Minibinder mutations against phosphopantetheine adenylyltransferase

The target is phosphopantetheine adenylyltransferase from Synechococcus sp.

Target sequence: MIALYPGSFDPITFGHLDIIERASRLFSKVIVAVLKNPNKTPLFTPEQRQAQILLSVAHLKNVEVDTFSGLTVAYARQRGARVIVRGLRVLSDFDVELQMAHTNKLLAPELETLFLATASEHSFVSSSLVKEVAKLGGPIDHLVPPPVAQDLRERFPLT

Starting binder: QKFYNEKFSFEEVKELTRQFRKFMKRGDEESAYDYVMITASAKGDDIQEVIRLVEDYARYLDQ

Predicted starting complex, target first:
Amino acid sequence: MIALYPGSFDPITFGHLDIIERASRLFSKVIVAVLKNPNKTPLFTPEQRQAQILLSVAHLKNVEVDTFSGLTVAYARQRGARVIVRGLRVLSDFDVELQMAHTNKLLAPELETLFLATASEHSFVSSSLVKEVAKLGGPIDHLVPPPVAQDLRERFPLT
Amino acid sequence: QKFYNEKFSFEEVKELTRQFRKFMKRGDEESAYDYVMITASAKGDDIQEVIRLVEDYARYLDQ
């Protein structure tokens, strides 16, 4: 069974990596799908984000990384995925997540949504928090995998 | 600057934008955009126009 884990991953965090690792133990293949968003200026290009994720998941043999645009359910169908994986953090609005899962089920009845609760030590980490800490020159090595930490230091060098 | 169109009133854009910003604040862009795209598609509206309305209002609120 193939699972899709969609996200912007700008950048990937240890919270995302935890979900990928747990999904990789449940499914025969996990596709980590980087959303291309033409209406936003990301910190990293889709290609940079894909490379960061590939390096961060190199220890996982059943994980693919790809980019996509458009509706997540349409991409899931294209890849033959049967499950969309969602991470839930302490700050997640579960009512909104359930509404999205319900709507996705109406659009693509063959797809299921699996919610994985983020490990408590990662529940407050987001890509947005990482970007703000990095811009201010704060410590990031406990928030993101080493390839991301390297790219953030190059993007926001200390002088 | 208008934050509505023929199919989405300003009140509806405000609600879409509220949910969109919740997803964005936690770094979940795909859900943010999926939510808007699904809702616009359900009303038979131009998905790109509704995305623009929501993004414009979100930027206005973040000033």
């Amino acid at each position: 069974m193939i699972a899709l884990y969609p996200g912007s991953f700008d950048p990937i965090t240890f919270g995302h990596l935890d979900i990928i690792e747990r999904a990789s133990r449940l499914f025969s293949k996990v596709i980590v799908a980087v959303l291309k968003n033409p209406n936003k200026t990301p910190l990293f290009t889709p290609e940079q984000r894909q490379a960061q994720i590939l390096l961060s998941v190199a220890h996982l043999k059943n994980v693919e990384v790809d980019t996509f645009s458009g509706l997540t359910v349409a991409y899931a169908r294209q890849r033959g995925a049967r499950v969309i994986v969602r991470g839930l953090r302490v700050l997640s609005d579960f009512d909104v997540e359930l509404q999205m899962a319900h709507t996705n089920k109406l659009l693509a009845p063959e797809l299921e949504t699996l919610f994985l609760a983020t490990a408590s030590e990662h529940s407050f980490v987001s890509s947005s928090l990482v970007k703000e800490v990095a811009k201010l020159g704060g410590p990031i090595d406990h928030l993101v995998p080493p390839p991301v930490a390297q790219d953030l230091r190059e993007r926001f060098p200390l002088t | 600057q208008k934050f509505y169109n023929e199919k989405f009133s300003f009140e509806e854009v405000k609600e879409l934008t509220r949910q969109f910003r919740k997803f964005m604040k936690r770094g979940d862009e795909e859900s943010a955009y999926d939510y808007v795209m699904i809702t616009a598609s359900a009303k038979g509206d131009d998905i790109q126009e509704v995305i623009r309305l929501v993004e414009d209002y979100a930027r206005y609120l973040d000033q």

All structures here come from models, and the effects on binding are predicted from those modelled interfaces rather than measured.

1. How does D28G/D34N compare with the starting binder, the first parent? Result: The variant is a poorer predicted binder and is dropped. It removes negative charge from a binder loop and from helix 2, but neither design can be placed reliably on the target, so contacts cannot explain the difference.

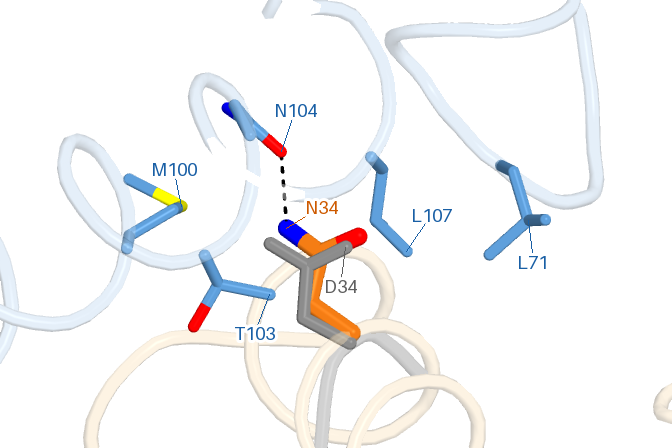
D34N, with the old binder overlaid on the new pose: the old side chain is gray, the new one orange, and target residues, including Met100, Thr103 and Asn104, blue. The close-ups each come from a single predicted structure, whose polar contacts are dashed; the description keeps to bonds found in a majority of the models.

2. What does M37Y do in helix 2? Result: The mutation is computed to be about neutral, and the parent stays. Tyr37 rests against target Leu35 and hydrogen bonds to the backbone of target Gly70, whereas the parent has no dependable binding mode. The contacts leave the lack of gain unexplained.

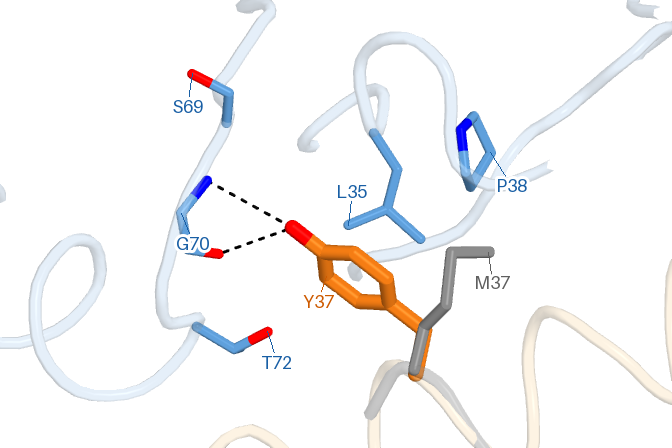
M37Y near target Leu35 and Gly70, with the old binder overlaid on the new pose.

3. What happens when helix 2 receives D34Q/I38N? Result: This design is a better predicted binder and becomes the parent. A defined interface appears. Gln34 hydrogen bonds to the target backbone at Gly70 and Thr72 and to the Thr72 side chain, and it packs against target Thr72 and Met100. Asn38 hydrogen bonds to target Thr103 and Asn104 while touching Thr103 and Leu107. Neutral amides can both donate and accept hydrogen bonds, which probably suits this patch, though neither mutation can be credited alone.

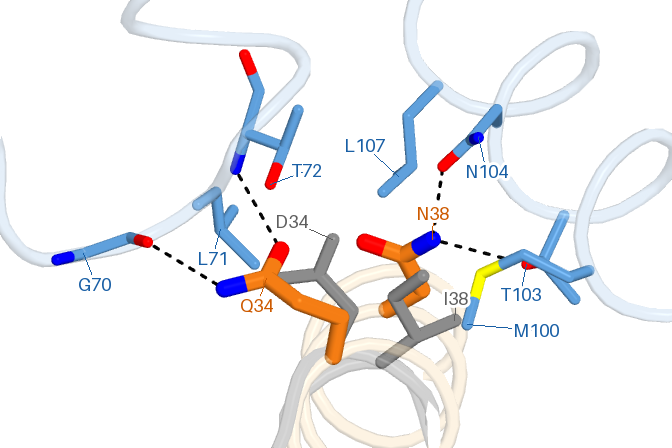
D34Q/I38N among target Gly70, Thr72, Met100, Thr103, Asn104 and Leu107.

4. How does E55T, in helix 3, affect the design? Result: It is computed to be strongly unfavorable and is discarded. Glu55 only grazes target Asn39, yet with Thr55 the binder's placement becomes uncertain. So faint a contact does not explain the loss. Threonine's β-branched side chain may destabilize the helix.

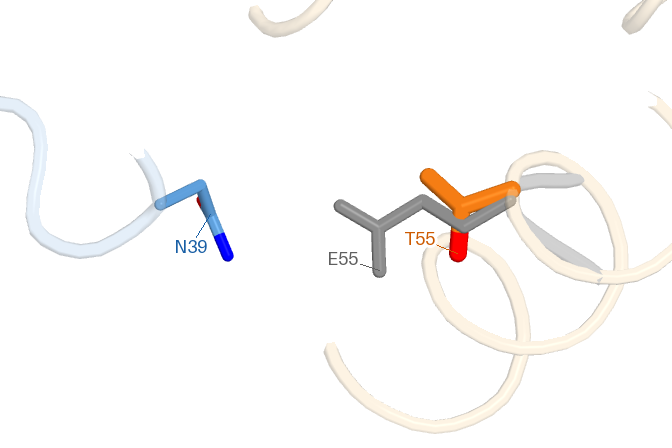
E55T near target Asn39, with the variant overlaid on the parent's pose.

5. What follows from E29Q, early in helix 2? Result: The variant is a far poorer predicted binder, so Glu29 stays. Glu29 lies against target Lys40 and forms a salt bridge with it, while the Gln29 design has no reliable binding mode. Because glutamine is nearly the same size, the missing charge is the likely cause.

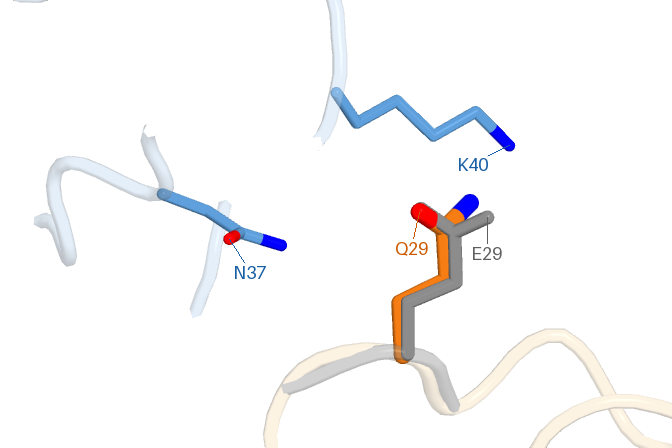
E29Q near target Asn37 and Lys40, with the variant overlaid on the parent's pose.

6. How does Q19V fare in helix 1? Result: It gives a far better predicted binder, which becomes the parent. Gln19 only brushes target Val96 and Gln99, whereas Val19 packs against Val96. Elsewhere, binder Arg18 gains a salt bridge with target Asp95, and binder Arg26 stops packing against target Glu97. Pairing nonpolar side chains plausibly helps, and the nearby shifts may contribute.

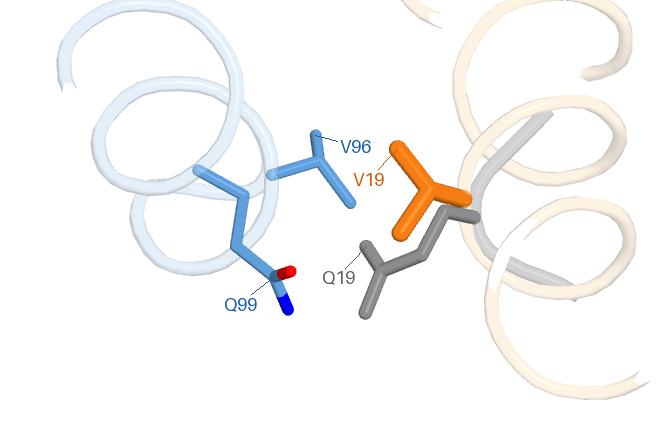
Q19V beside target Val96 and Gln99.

7. Does adding a hydroxyl through F23Y, also in helix 1, matter? Result: The mutation is computed to be roughly neutral and is not kept. Phe23 contacts target Val96 and Met100. Tyr23 retains both, reaches target Glu97 and hydrogen bonds to the Val96 backbone. The shared aromatic ring seems to supply what matters, perhaps because the new hydrogen bond only replaces one to water.

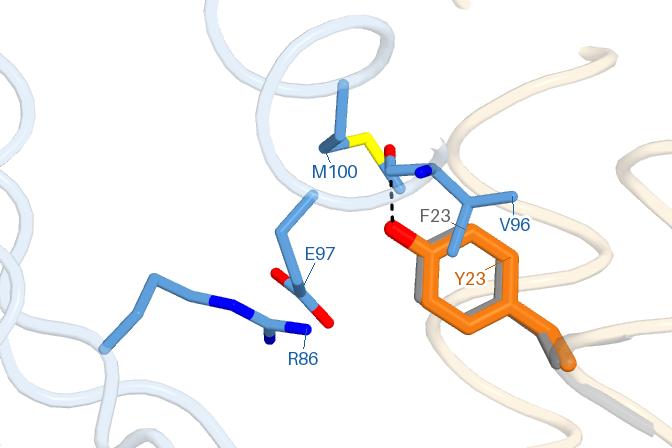
F23Y beside target Val96, Glu97 and Met100.

8. What is the effect of R26M, late in helix 1? Result: It is computed to be favorable and is carried forward. Arg26 forms a salt bridge with target Glu97 but sits near the similarly charged target Arg86. Met26 instead lies against target Ser92 and Asp93, and its backbone hydrogen bonds to target Arg89. Binder Phe23 gains contact with Glu97, while binder Ser41 loses contact with target Leu107. Reduced repulsion and new packing may together outweigh the lost salt bridge.

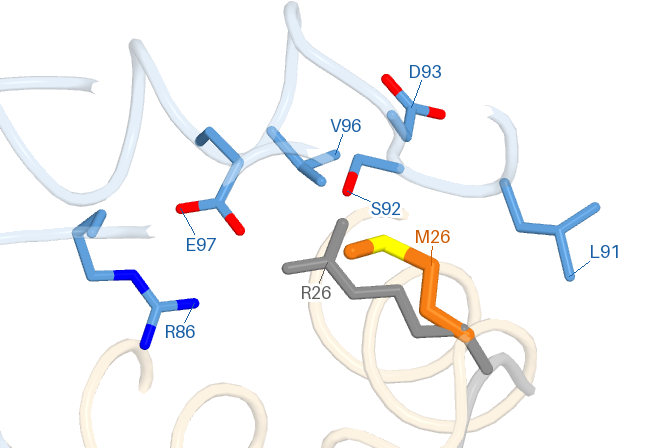
R26M among target Arg86, Ser92, Asp93 and Glu97.

9. What comes of shortening an acidic side chain in helix 1 with E12D? Result: The variant is a comparable predicted binder, and the parent is retained. Neither Glu12 nor Asp12 makes a lasting contact with the target, and the charge is conserved, so the interface presumably changes little.

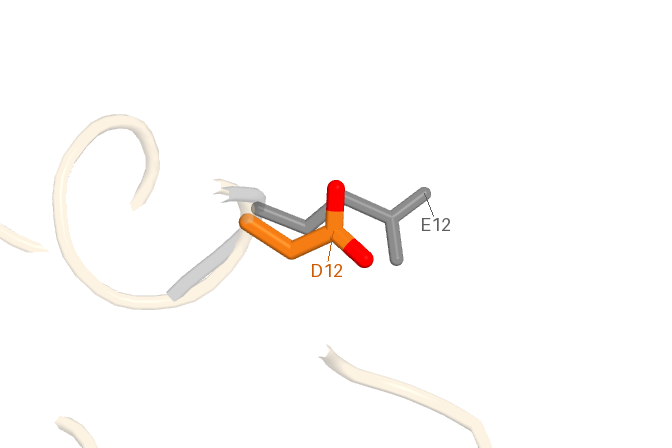
E12D, with no target residue near enough to be drawn.

10. How does K22R, in helix 1, compare with the parent? Result: It is computed to make little difference, and Lys22 stays. Both side chains form a salt bridge with target Asp93 and lie along target Val96. Arg22 also pairs with target Asp95, but a positive charge on a long side chain appears to be sufficient already.

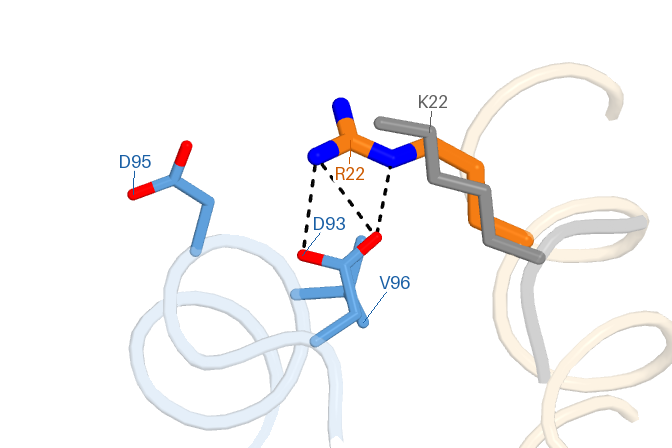
K22R beside target Asp93, Asp95 and Val96.

11. What about K22E at the same position? Result: This variant is a far poorer predicted binder and is rejected. Where Lys22 engages target Asp93 and Val96, the Glu22 design has no well-defined placement. A carboxylate here would forfeit the salt bridge and probably be repelled by target Asp93 and Asp95.

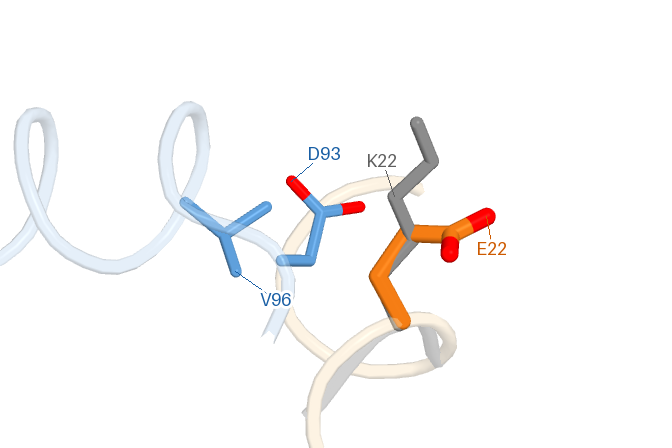
K22E near target Asp93 and Val96, with the variant overlaid on the parent's pose.

12. What does the larger side chain of A42L do in helix 2? Result: The mutation is computed to be favorable, and the variant becomes the parent. Ala42 touches only target Leu106, while Leu42 extends to target Thr103 and Leu107 as well. Leucine likely covers nonpolar surface that a methyl group cannot reach.

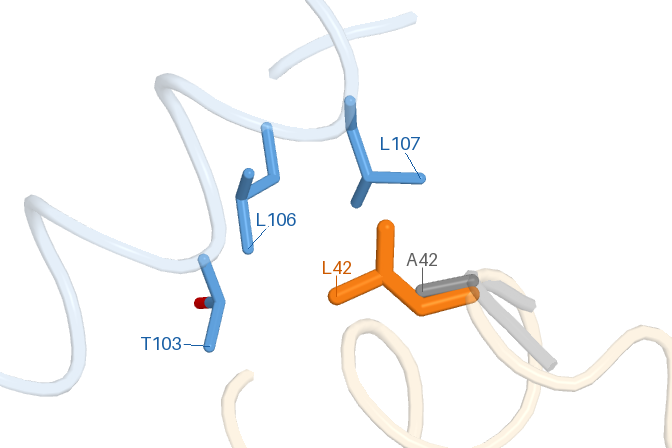
A42L beside target Thr103, Leu106 and Leu107.

13. How does the design respond to Q34K in helix 2? Result: It becomes a poorer predicted binder, so Gln34 is kept. Lys34 still hydrogen bonds to target Thr72 and touches target Met100. However, it lacks glutamine's hydrogen bonds to the target backbone at Gly70 and Thr72, and its contact with target Leu35. Lysine's side chain can only donate hydrogen bonds, which may suit this backbone less well than an amide.

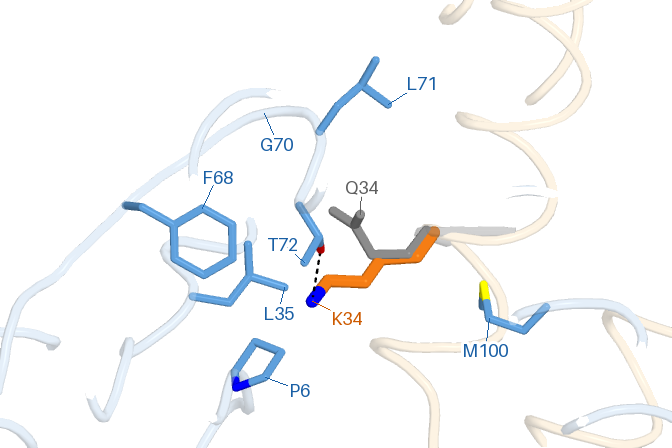
Q34K among target Leu35, Gly70, Thr72 and Met100.

14. What happens with F23D in helix 1? Result: The mutation is computed to be strongly unfavorable and is dropped. Phe23 packs across target Val96, Glu97 and Met100, whereas Asp23 loses that packing and places a negative charge near Glu97. Binder Tyr35 also loses its hydrogen bond to target Gln99. Since tyrosine is tolerated at position 23, the missing ring and added repulsion are both plausible causes.

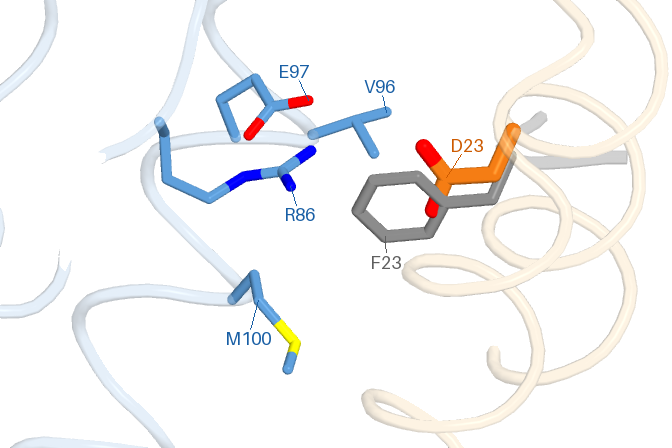
F23D beside target Val96, Glu97 and Met100.

15. How does an aromatic ring fare in helix 1 as K22F? Result: The variant is a poorer predicted binder, leaving the parent in place. Phe22 contacts target Ser92, Asp93 and Val96 but cannot form lysine's salt bridge with Asp93. Other contacts shift too. Binder Met26 trades target Ser92 for Leu91, and binder Glu30 gains packing with target Gly7 and a hydrogen bond to target Thr72. Binder Val19 and Phe23 lose target Val96 and Met100, respectively. The gains apparently do not make up for the lost charge and disturbed packing.

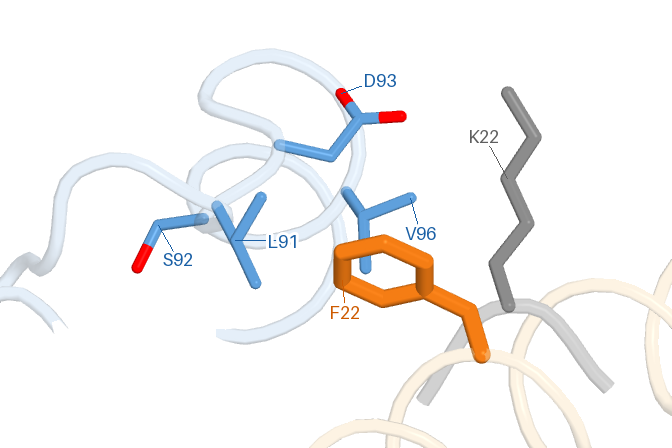
K22F beside target Leu91, Ser92, Asp93 and Val96.

16. What does Y35R do in helix 2? Result: It is computed to be unfavorable, and Tyr35 remains. Tyr35 hydrogen bonds to target Gln99 and lies across Gln99, Met100 and Thr103. Arg35 keeps only the Met100 contact, and the salt bridge between binder Glu29 and target Lys40 disappears. A flexible, charged side chain probably covers this target helix less well than a broad ring.

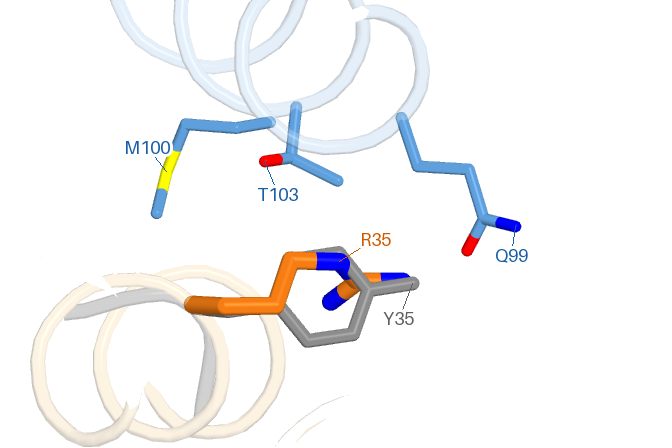
Y35R beside target Gln99, Met100 and Thr103.

The best design overall comes from trial 12 and carries Q19V/R26M/D34Q/I38N/A42L. It is a far better predicted binder than the start, and its interface is modelled with confidence.

Final binder: QKFYNEKFSFEEVKELTRVFRKFMKMGDEESAYQYVMNTASLKGDDIQEVIRLVEDYARYLDQ

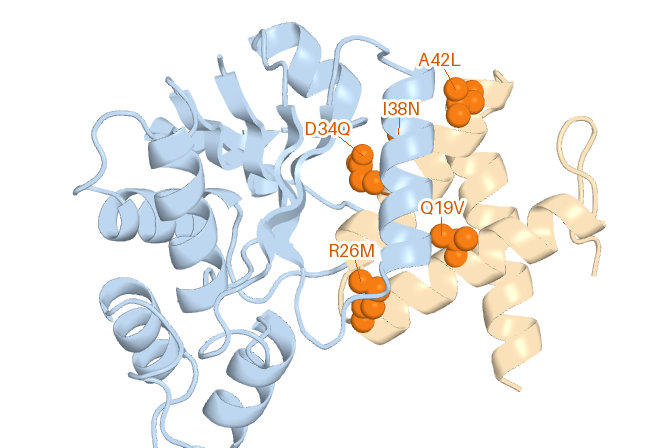
The final complex, with the target pale blue, the binder pale orange and the side chains that differ from the start shown as orange spheres.

Against this target, the predictions favor an interface carried by binder helices 1 and 2. On helix 1, they favor nonpolar Val19 against target Val96, lysine or arginine at 22 beside target Asp93, an aromatic ring at 23 over target Val96 and Met100, and uncharged Met26 in place of an arginine near target Arg86. On helix 2, they favor acidic Glu29 opposite target Lys40, Gln34 for the backbone of target Gly70 and Thr72, Tyr35 against target Gln99, Met100 and Thr103, and Leu42 against target Leu106 and Leu107. Binder Asn38 supplies hydrogen bonds to target Thr103 and Asn104, although it is never tested alone.

The predictions disfavor acidic residues at binder positions 22 and 23, loss of charge at 22 or 29, and lysine at 34 or arginine at 35. They also disfavor threonine in place of binder Glu55, even though that position hardly meets the target.